The target is a phage tail assembly protein from Methylobacterium.

Target sequence: MDGFTDVPQQQPAPQPAAAPAQAPAGVNPWAVKVTLSKPIEIADANGHVLRRIDELFFREPTAMDIIEVGGNPVHMDVFADDPSSTIRFDGRQMSAMIARLSNTPPPFIGKMAPSDWTYCAWQLAGFFLPAQPRS

Starting minibinder sequence: SDFEREFDELFEEVFADFSDMDDQMRDVFRNWPRNFALRNPGASREELRRNYRFRLRAARNQWRREQAQ

Modelled complex:
């Protein structure tokens, strides 16, 4: 009998593959779905498509997700009486956040159409915007 | 609901000049008040409205920049 070979994969600090049930259908009102206008296609060395991603499902973030991507991906320039207040995204941190919350490998996020990335960023922005300062 | 109708009206007030914004993007902004309310369960209706308008105006300004490119 040879049961020796199945050493469980080392469980690094992040869960391997993230939680398997990241997008339980319709049960979590906070689950966000984005349908991609251009699917992400992952091909092998021979050009055969191994995986096609048509949509991303995002779980609700926690503070740990902000820590792990190196900071808040959404920056709000606030001038209390200035109509030029804006929302900016840190591209690196937002891409990492999109990957984390959708349980998608970061290199796959880099293959997104720019408009699809932008929709995802705006979808997630609502989780990261600060409350208006009082006074 | 009355809550959703009130915030839909506020969205249309802020984005009046963007009446042809696609439905997907409109749905993005329409989800913001719910997300804020759930993360801030003690917030009053007035606080929710004030914060939504504040956030929408900032988003509108950035949206204008992206559309101008």
């Amino acid at each position: 009998m040879d049961g020796f070979t199945d050493v469980p994969q080392q469980q690094p600090a992040p869960q391997p593959a993230a939680a398997p049930a990241q997008a339980p259908a319709g049960v979590n009102p906070w689950a966000v779905k984005v349908t991609l206008s251009k699917p992400i296609e992952i091909a092998d060395a021979n050009g055969h498509v191994l995986r096609r991603i048509d949509e991303l499902f995002f779980r609700e973030p926690t503070a740990m997700d902000i820590i792990e991507v190196g900071g808040n991906p959404v920056h709000m320039d606030v001038f209390a009486d200035d109509p030029s207040s804006t929302i900016r995204f840190d591209g690196r941190q937002m891409s990492a956040m999109i990957a984390r919350l959708s349980n998608t490998p970061p290199p796959f996020i880099g293959k997104m159409a720019p408009s699809d990335w932008t929709y995802c960023a705006w979808q997630l922005a609502g989780f990261f915007l600060p409350a208006q300062p009082r006074s | 609901s009355d809550f959703e109708r009130e915030f839909d009206e506020l969205f249309e007030e802020v984005f009046a000049d963007f009446s042809d914004m696609d439905d997907q993007m409109r749905d993005v902004f329409r989800n913001w008040p719910r997300n804020f309310a759930l993360r801030n369960p003690g917030a009053s209706r007035e606080e929710l409205r004030r914060n939504y308008r504040f956030r929408l105006r900032a988003a509108r300004n950035q949206w204008r920049r992206e559309q101008a490119q």

All structures and outcomes below are computational predictions, and none has been tested experimentally.

## Candidate 1

The binder receives Phe29Ala, Asn35Arg, Asn51Gln and Arg65Lys. In its second helix, Phe29 rests against target Trp122 and Asn35 grazes target Trp30 and Phe127. In its third, Asn51 contacts target Ala131 and hydrogen-bonds to the Gln132 backbone, while Arg65 meets target Thr86.

The result is a predicted gain, and this becomes the parent sequence. Ala29 leaves the interface, Arg35 settles against target Phe127, and Lys65 retains target Thr86. Gln51 keeps the backbone bond and adds packing with target Gln132. The longer side chains at 35 and 51 may reach the target better, but no mutation can be credited individually.

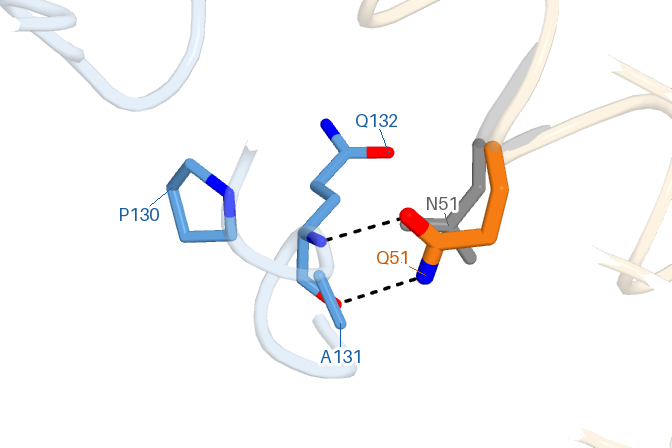
Asn51Gln beside target Pro130, Ala131 and Gln132, with the old side chain gray, the new one orange and target residues blue. Dashes in these pictures mark polar contacts in a single prediction; the text counts only contacts that most of the models share.

## Candidate 2

Ala58Leu enlarges a third-helix residue that sits against target Ser85, Thr86 and Ile87.

Predicted binding is essentially unchanged, and the parent is retained. Leu58 keeps target Ser85 and Thr86 but loses Ile87, which binder Trp32 picks up. Binder Phe54 and Ala59 lose target Met76 and Trp122, respectively. The added bulk seems to redistribute packing without improving it.

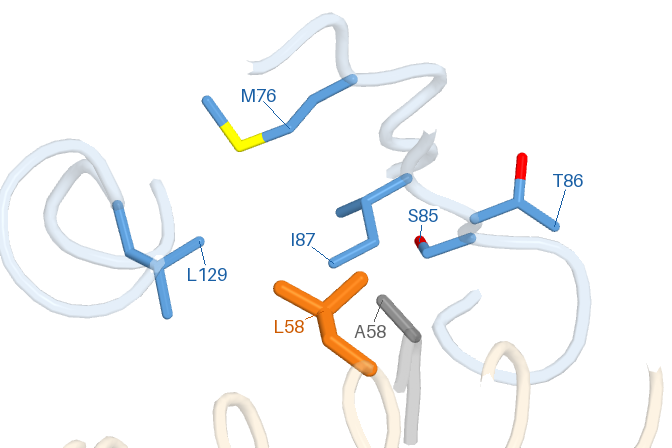
Ala58Leu with target Met76, Ser85, Thr86, Ile87 and Leu129.

## Candidate 3

Ala59His places an imidazole ring where the binder's methyl group meets Trp122, on a target helix.

A large loss is predicted, and the complex cannot be modelled reliably. There is probably too little room beside the tryptophan for a bulky, polar ring.

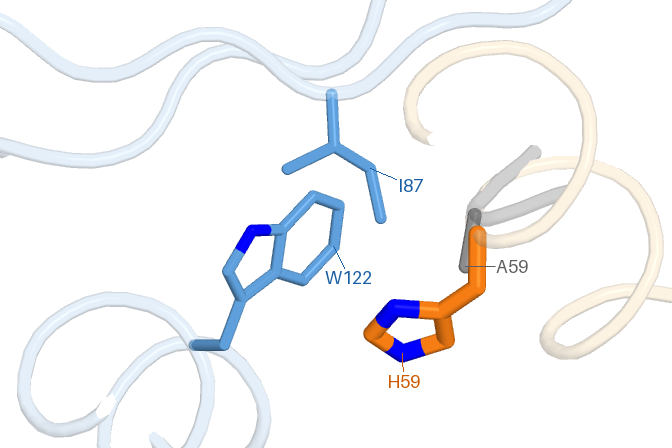
Ala59His near target Ile87 and Trp122.

## Candidate 4

Gln51Phe and Phe54Met alter adjacent turns of the third helix. Gln51 contacts target Ala131 and bonds to the Gln132 backbone, and Phe54 lies against target Met76, Val78 and Gln132.

The calculation disfavors the pair. Phe51 touches target Gln132 and Pro133 but has no amide to form the hydrogen bond, and Met54 retains only target Val78. Either the missing bond or the reduced packing could be responsible.

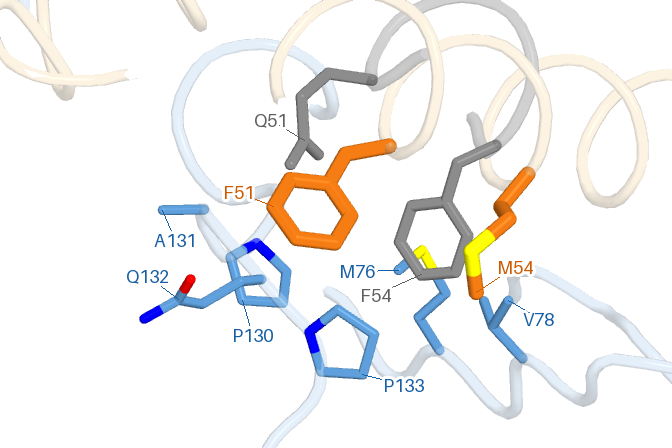
Gln51Phe and Phe54Met among target Met76, Val78 and Pro130 to Pro133.

## Candidate 5

Phe54Arg, on its own, replaces the ring that spans target Met76, Val78 and Gln132.

This mutation is predicted to impair binding. Arg54 holds only target Val78, and binder Gln51 loses its contact with target Ala131 and its bond to the Gln132 backbone. A flexible, charged chain apparently suits this largely nonpolar patch less well than a phenyl ring.

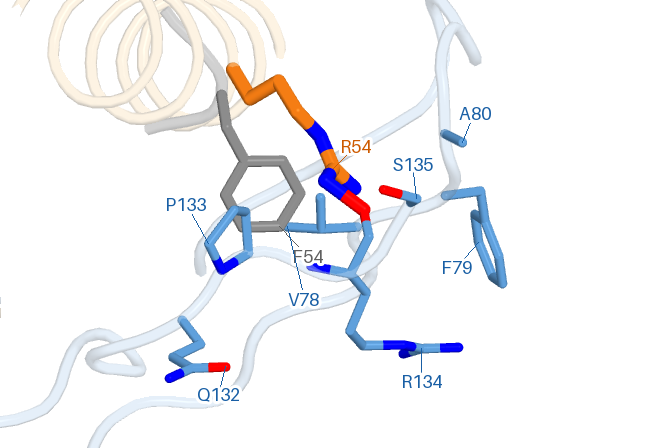
Phe54Arg with target Val78 to Ala80 and Gln132 to Ser135.

## Candidate 6

Asp27Glu lengthens a second-helix residue that brushes target Tyr119 and Gln123. Tyr52Phe removes a hydroxyl from a third-helix residue with no consistent target contact.

The candidate is expected to be a stronger binder and becomes the parent sequence. Its contacts are unchanged and do not explain the gain. Glutamate generally suits helices better than aspartate, so the binder's fold may benefit, although the two mutations are not separated.

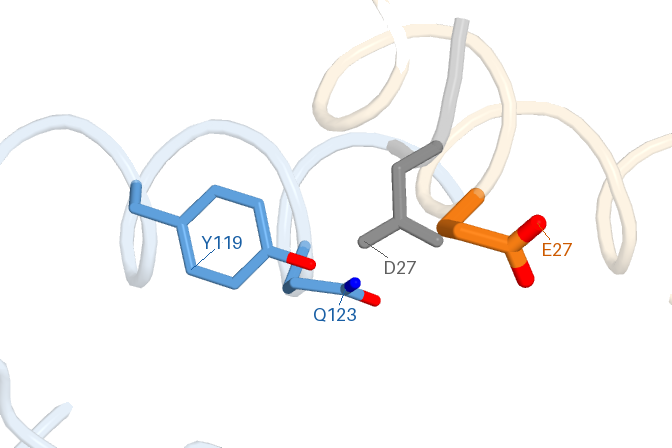
Asp27Glu near target Tyr119 and Gln123.

## Candidate 7

Arg35Thr, Arg50Gln, Phe54Tyr and Arg55Leu are combined. In the parent, Arg35 leans on target Phe127, Arg50 hydrogen-bonds to target Gln132, and Phe54 covers target Met76, Val78 and Gln132. Arg55 contacts target Leu129 and bonds to the backbone of Leu129 and Pro130.

The combination is strongly disfavored by the calculation, which finds no dependable binding mode. Leucine's side chain cannot replace the bonds made by Arg55, one plausible cause among several.

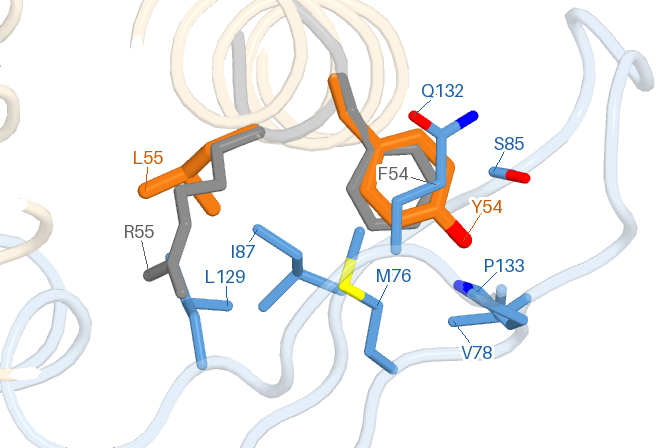
Phe54Tyr and Arg55Leu, overlaid on the parent's pose, near target Met76, Val78, Leu129 and Gln132.

## Candidate 8

Gln51Met, Phe54Arg, Arg55Tyr and Gln62Leu all fall in the third helix. The first three replace residues that engage the target loop from Leu129 to Gln132, with Phe54 also covering target Met76 and Val78. Gln62 contacts target Ile87 and Trp122.

Binding is predicted to be much weaker. Met51 only skims target Pro130, and Arg54 only skims target Ala80 and Pro133. Tyr55 keeps the Leu129 contact and the Pro130 backbone bond on the target, while Leu62 meets target Phe89 and Trp122. A loosened hold on the loop is a likely cause, consistent with the loss predicted for Phe54Arg alone.

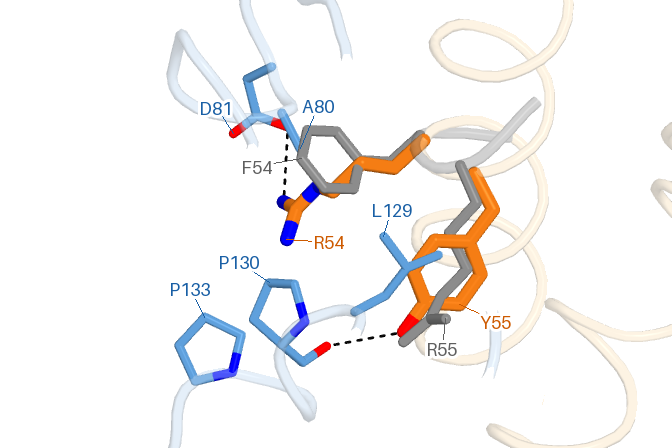
Phe54Arg and Arg55Tyr, with the parent overlaid on the new pose, near target Ala80, Leu129, Pro130 and Pro133.

## Candidate 9

The mutations are Glu27Arg, Phe36Asp, Ala58Thr and Glu66Arg. Glu27 lightly touches target Tyr119 and Gln123, and Phe36 grazes target Ala131. Ala58 sits against target Ser85 to Ile87, and Glu66 hydrogen-bonds to target Trp122.

The predicted loss is large, with no well-defined complex. The set reverses two charges, adds another and puts a branched residue at a close contact, and these effects cannot be disentangled.

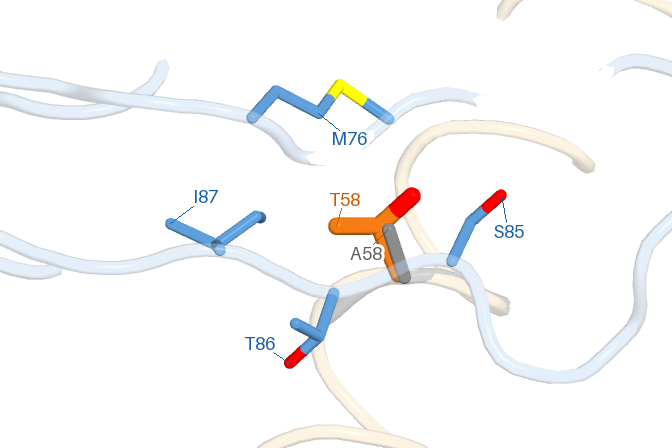
Ala58Thr, overlaid on the parent's pose, with target Met76 and Ser85 to Ile87.

## Candidate 10

Asp8Glu changes a first-helix residue away from the interface, and Ala58Leu enlarges the residue facing target Ser85 to Ile87.

Together they are predicted to impair binding. Glu8 stays clear of the target, and Leu58 touches target Ser85 and Ile87. Binder Phe54 again loses target Met76, and binder Ala59 loses target Trp122. Leucine may displace its neighbors, though Asp8Glu could also contribute.

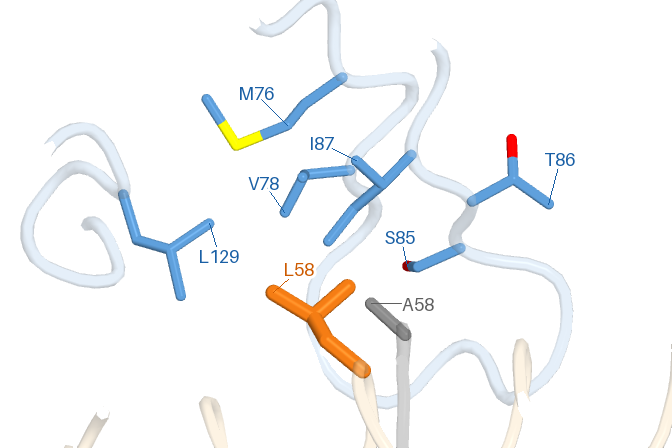
Ala58Leu among target Met76, Val78, Ser85 to Ile87 and Leu129.

## Candidate 11

Glu6Arg reverses the charge of a first-helix residue that has no stable contact with the target.

A weaker binder is expected. Arg6 bonds to the backbone of target Gly3 and contacts Phe4, and the pose shifts. Binder Arg55 loses its bond to target Leu129, and binder Ala58 leaves target Ser85 and Thr86. The new contacts at the target's N-terminus seem not to compensate for those lost at the main site.

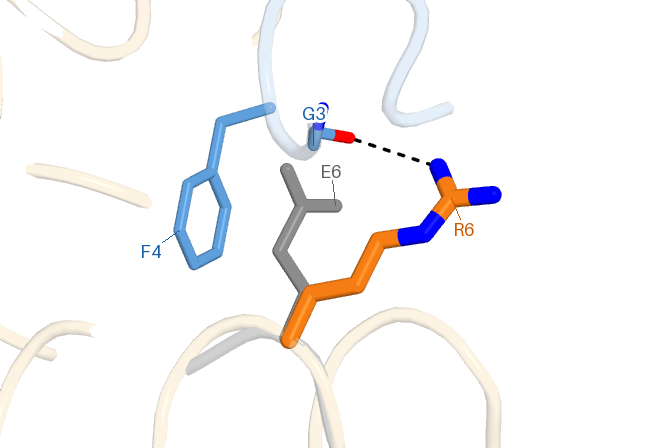
Glu6Arg, with the parent overlaid on the new pose, beside target Gly3 and Phe4.

## Candidate 12

Asn31Ile and Arg35Leu make the second helix more hydrophobic. Asn31 has no persistent target contact, whereas Arg35 lies against target Phe127.

The calculation heavily disfavors this pair and cannot place the binder with confidence. This face of the helix may need polar groups, but neither mutation is tested alone.

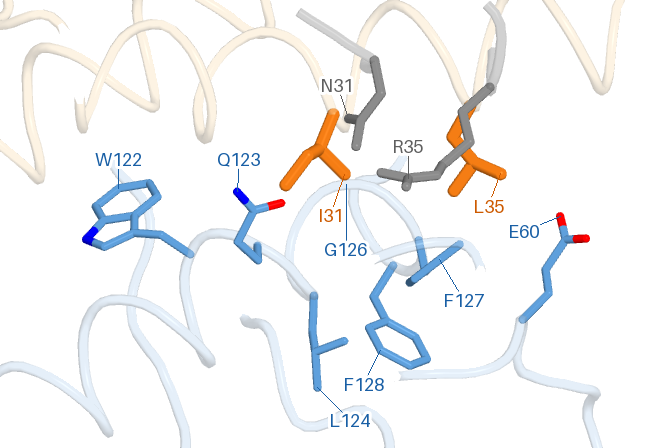
Asn31Ile and Arg35Leu, overlaid on the parent's pose, near target Glu60, Trp122, Gln123 and Phe127.

## Candidate 13

Asp8Glu is now made alone, extending an acidic side chain that does not engage the target.

It gives a predicted loss that the contacts do not explain. Glu8 remains outside the interface, while binder Asn31 and Trp32 actually gain hydrogen bonds to target Gln123 and the Trp122 backbone, respectively. The loss in candidate 10 therefore need not come from leucine alone.

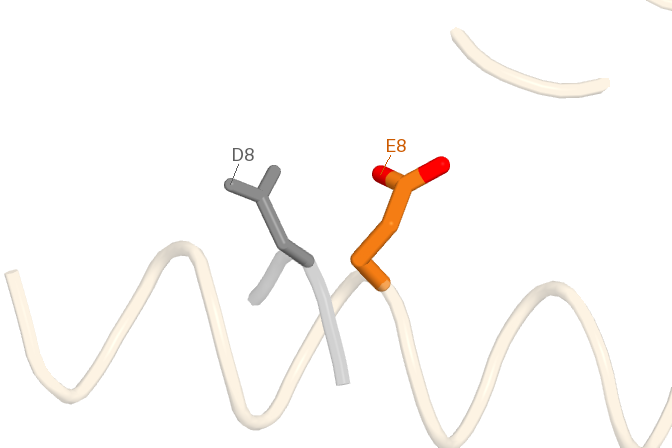
Asp8Glu, with no target residue close enough to be drawn.

## Candidate 14

Ala58Leu, at the position facing target Ser85 to Ile87, is made alone in the current parent sequence.

Here it is disfavored by the calculation. Leu58 trades those contacts for target Met76. As in both earlier leucine variants, binder Phe54 loses target Met76 and binder Ala59 loses target Trp122. With no predicted gain in any of the three, alanine appears large enough for this site.

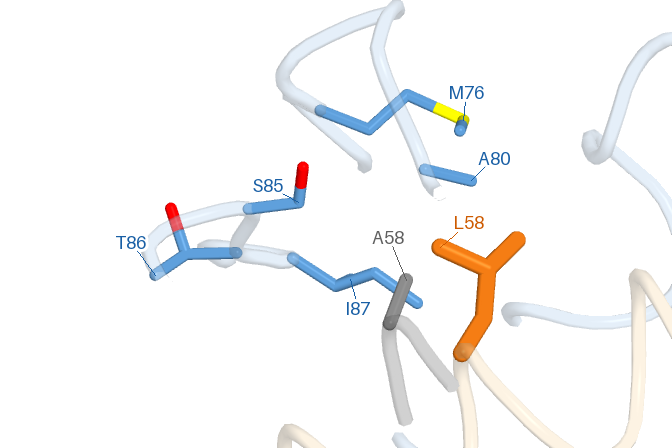
Ala58Leu with target Met76, Ala80 and Ser85 to Ile87.

## Candidate 15

Trp32Arg, Arg35Gln, Phe54Met and Asn61Ile span both interface helices. Trp32 lies against target Gly126 and Leu129, Arg35 against target Phe127, and Phe54 against target Met76, Val78 and Gln132. Asn61 touches target Thr86 and bonds to the backbone of Pro83 and Ser85.

Predicted binding falls sharply, and no credible arrangement emerges. Removing two aromatic rings and a hydrogen-bonding amide probably weakens several anchor points at once.

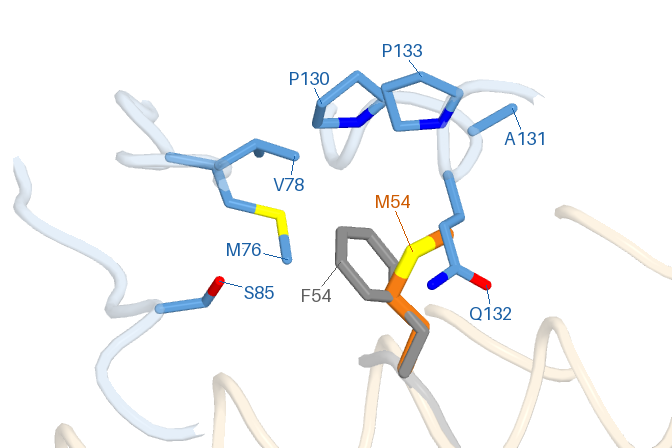
Phe54Met, overlaid on the parent's pose, near target Met76, Val78, Ser85 and Pro130 to Pro133.

## Candidate 16

Gln51Glu, Phe54His and Arg55Gln alter the residues that engage target Leu129 to Gln132, and, for Phe54, Met76 and Val78. Glu66Tyr replaces a hydrogen-bond partner of target Trp122.

This candidate is expected to be a far weaker binder, and its placement is uncertain. Glutamate lacks glutamine's side-chain donor, histidine is more polar than phenylalanine, and glutamine is shorter than arginine. Any of these differences could undermine the hold on the target loop.

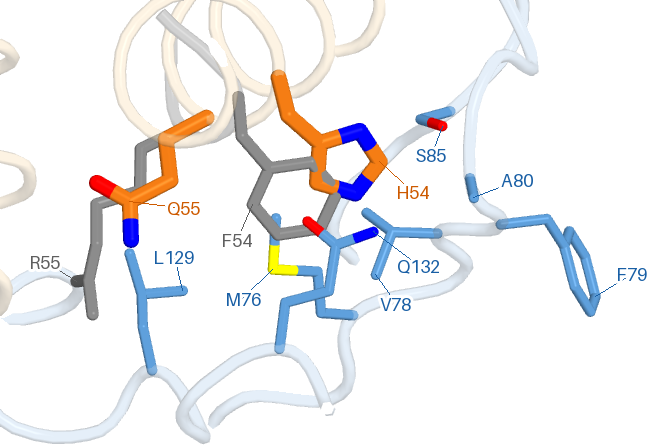
Phe54His and Arg55Gln near target Met76, Val78, Leu129 and Gln132.

## Candidate 17

Gln24Pro, Met25Gln, Arg35Val and Phe36His lie in the second helix. Gln24, Met25 and Arg35 contact target Tyr119, Trp122 and Phe127, respectively, and Phe36 brushes target Ala131.

The set is predicted to impair binding severely. Val35 and His36 preserve their predecessors' contacts, but Pro24 and Gln25 disengage, and binder Ala58 loses target Ser85 to Ile87. Lost packing against the target's aromatic rings, perhaps with distortion from proline, may be responsible.

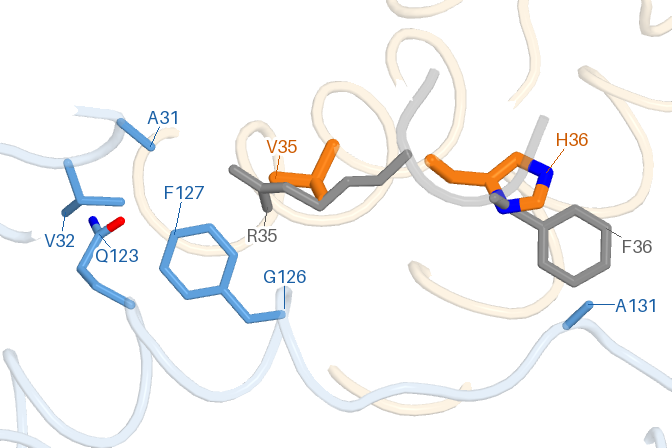
Arg35Val and Phe36His near target Val32, Gln123, Gly126, Phe127 and Ala131.

## Candidate 18

Phe36Tyr adds a hydroxyl to a second-helix ring that only grazes target Ala131.

The calculation favors it, and it becomes the parent sequence. Tyr36 makes the same marginal contact, so the interface offers no clear explanation. A more polar ring may suit this peripheral position.

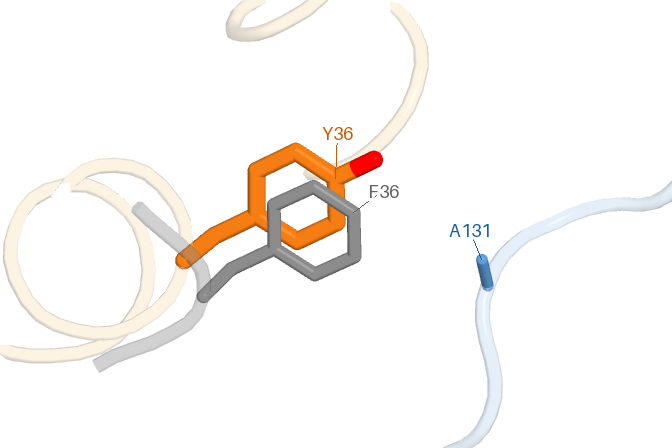
Phe36Tyr beside target Ala131.

## Candidate 19

Pro33Ala replaces a proline within the second helix, next to binder Trp32, that makes no lasting target contact.

A large gain is predicted, and the mutation is kept. Ala33 also stays off the target. Binder Trp32 gains target Ile87 and a bond to the Trp122 backbone, and binder Asn31 bonds to target Gln123. Binder Arg39, Arg55 and Arg57 give up contacts with target Phe127, Pro130 and Pro83, respectively.

Alanine restores a backbone hydrogen-bond donor and probably steadies the helix. The new contacts also arise in disfavored candidates, so they cannot alone explain the gain.

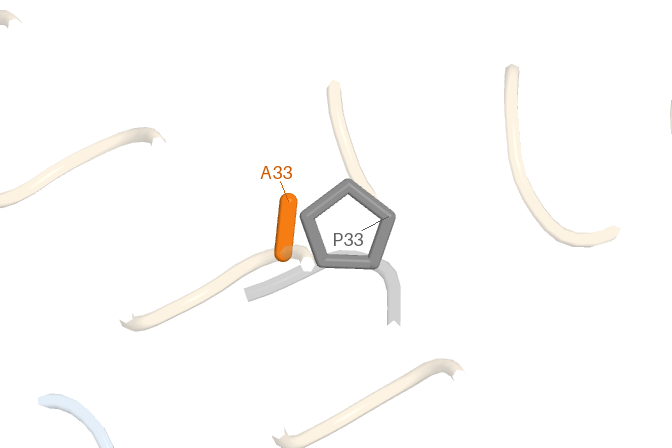
Pro33Ala, with no target residue close enough to be drawn.

## Final design

Candidate 19 is the best overall, with a confidently modelled interface and much stronger predicted binding than the starting design. It carries Asp27Glu, Phe29Ala, Pro33Ala, Asn35Arg, Phe36Tyr, Asn51Gln, Tyr52Phe and Arg65Lys.

Final sequence: SDFEREFDELFEEVFADFSDMDDQMREVARNWARRYALRNPGASREELRRQFRFRLRAARNQWRKEQAQ

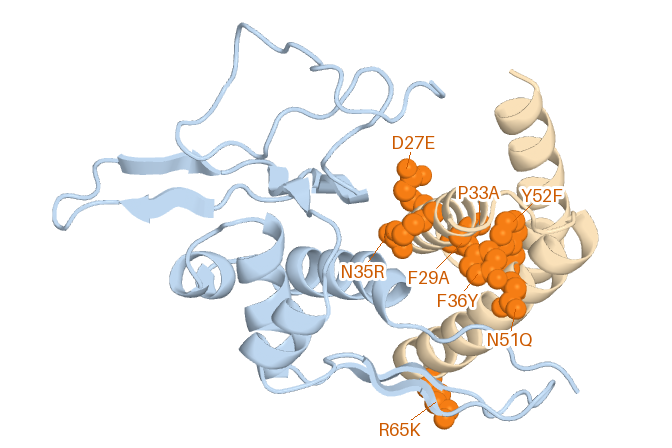
The final complex, with the target pale blue, the binder pale orange and side chains that differ from the start shown as orange spheres.

## What the target wants from a binder

The predictions favor nonpolar packing around the target helix running from Tyr119 to Phe127. Binder Trp32 lies across target Ile87, Trp122, Ala125, Gly126 and Leu129, supported by binder Met25 and Val28 against Trp122. Binder Phe54 covers target Met76 and Val78, and every candidate replacing it is disfavored. Small residues are preferred at binder positions 58 and 59, which approach the target closely.

The target's loops are met by polar side chains. In the final model, binder Gln51, Arg55 and Asn61 bond to the backbone of target Gln132, Leu129 and Pro83/Ser85, respectively. Binder Arg39 and Glu47 form salt bridges with target Glu60 and Arg134, and binder Arg35 rests against target Phe127. These roles are inferred from the modelled contacts and, at most, from combined mutations.

The calculations also favor alanine over proline at binder position 33 and tyrosine over phenylalanine at 36. They argue against charge at 54, bulk at 58 or 59, and replacing several interface residues together in ways that remove rings or hydrogen-bond donors. Positions outside the interface need care too, since binder mutations at 6 and 8 both give predicted losses.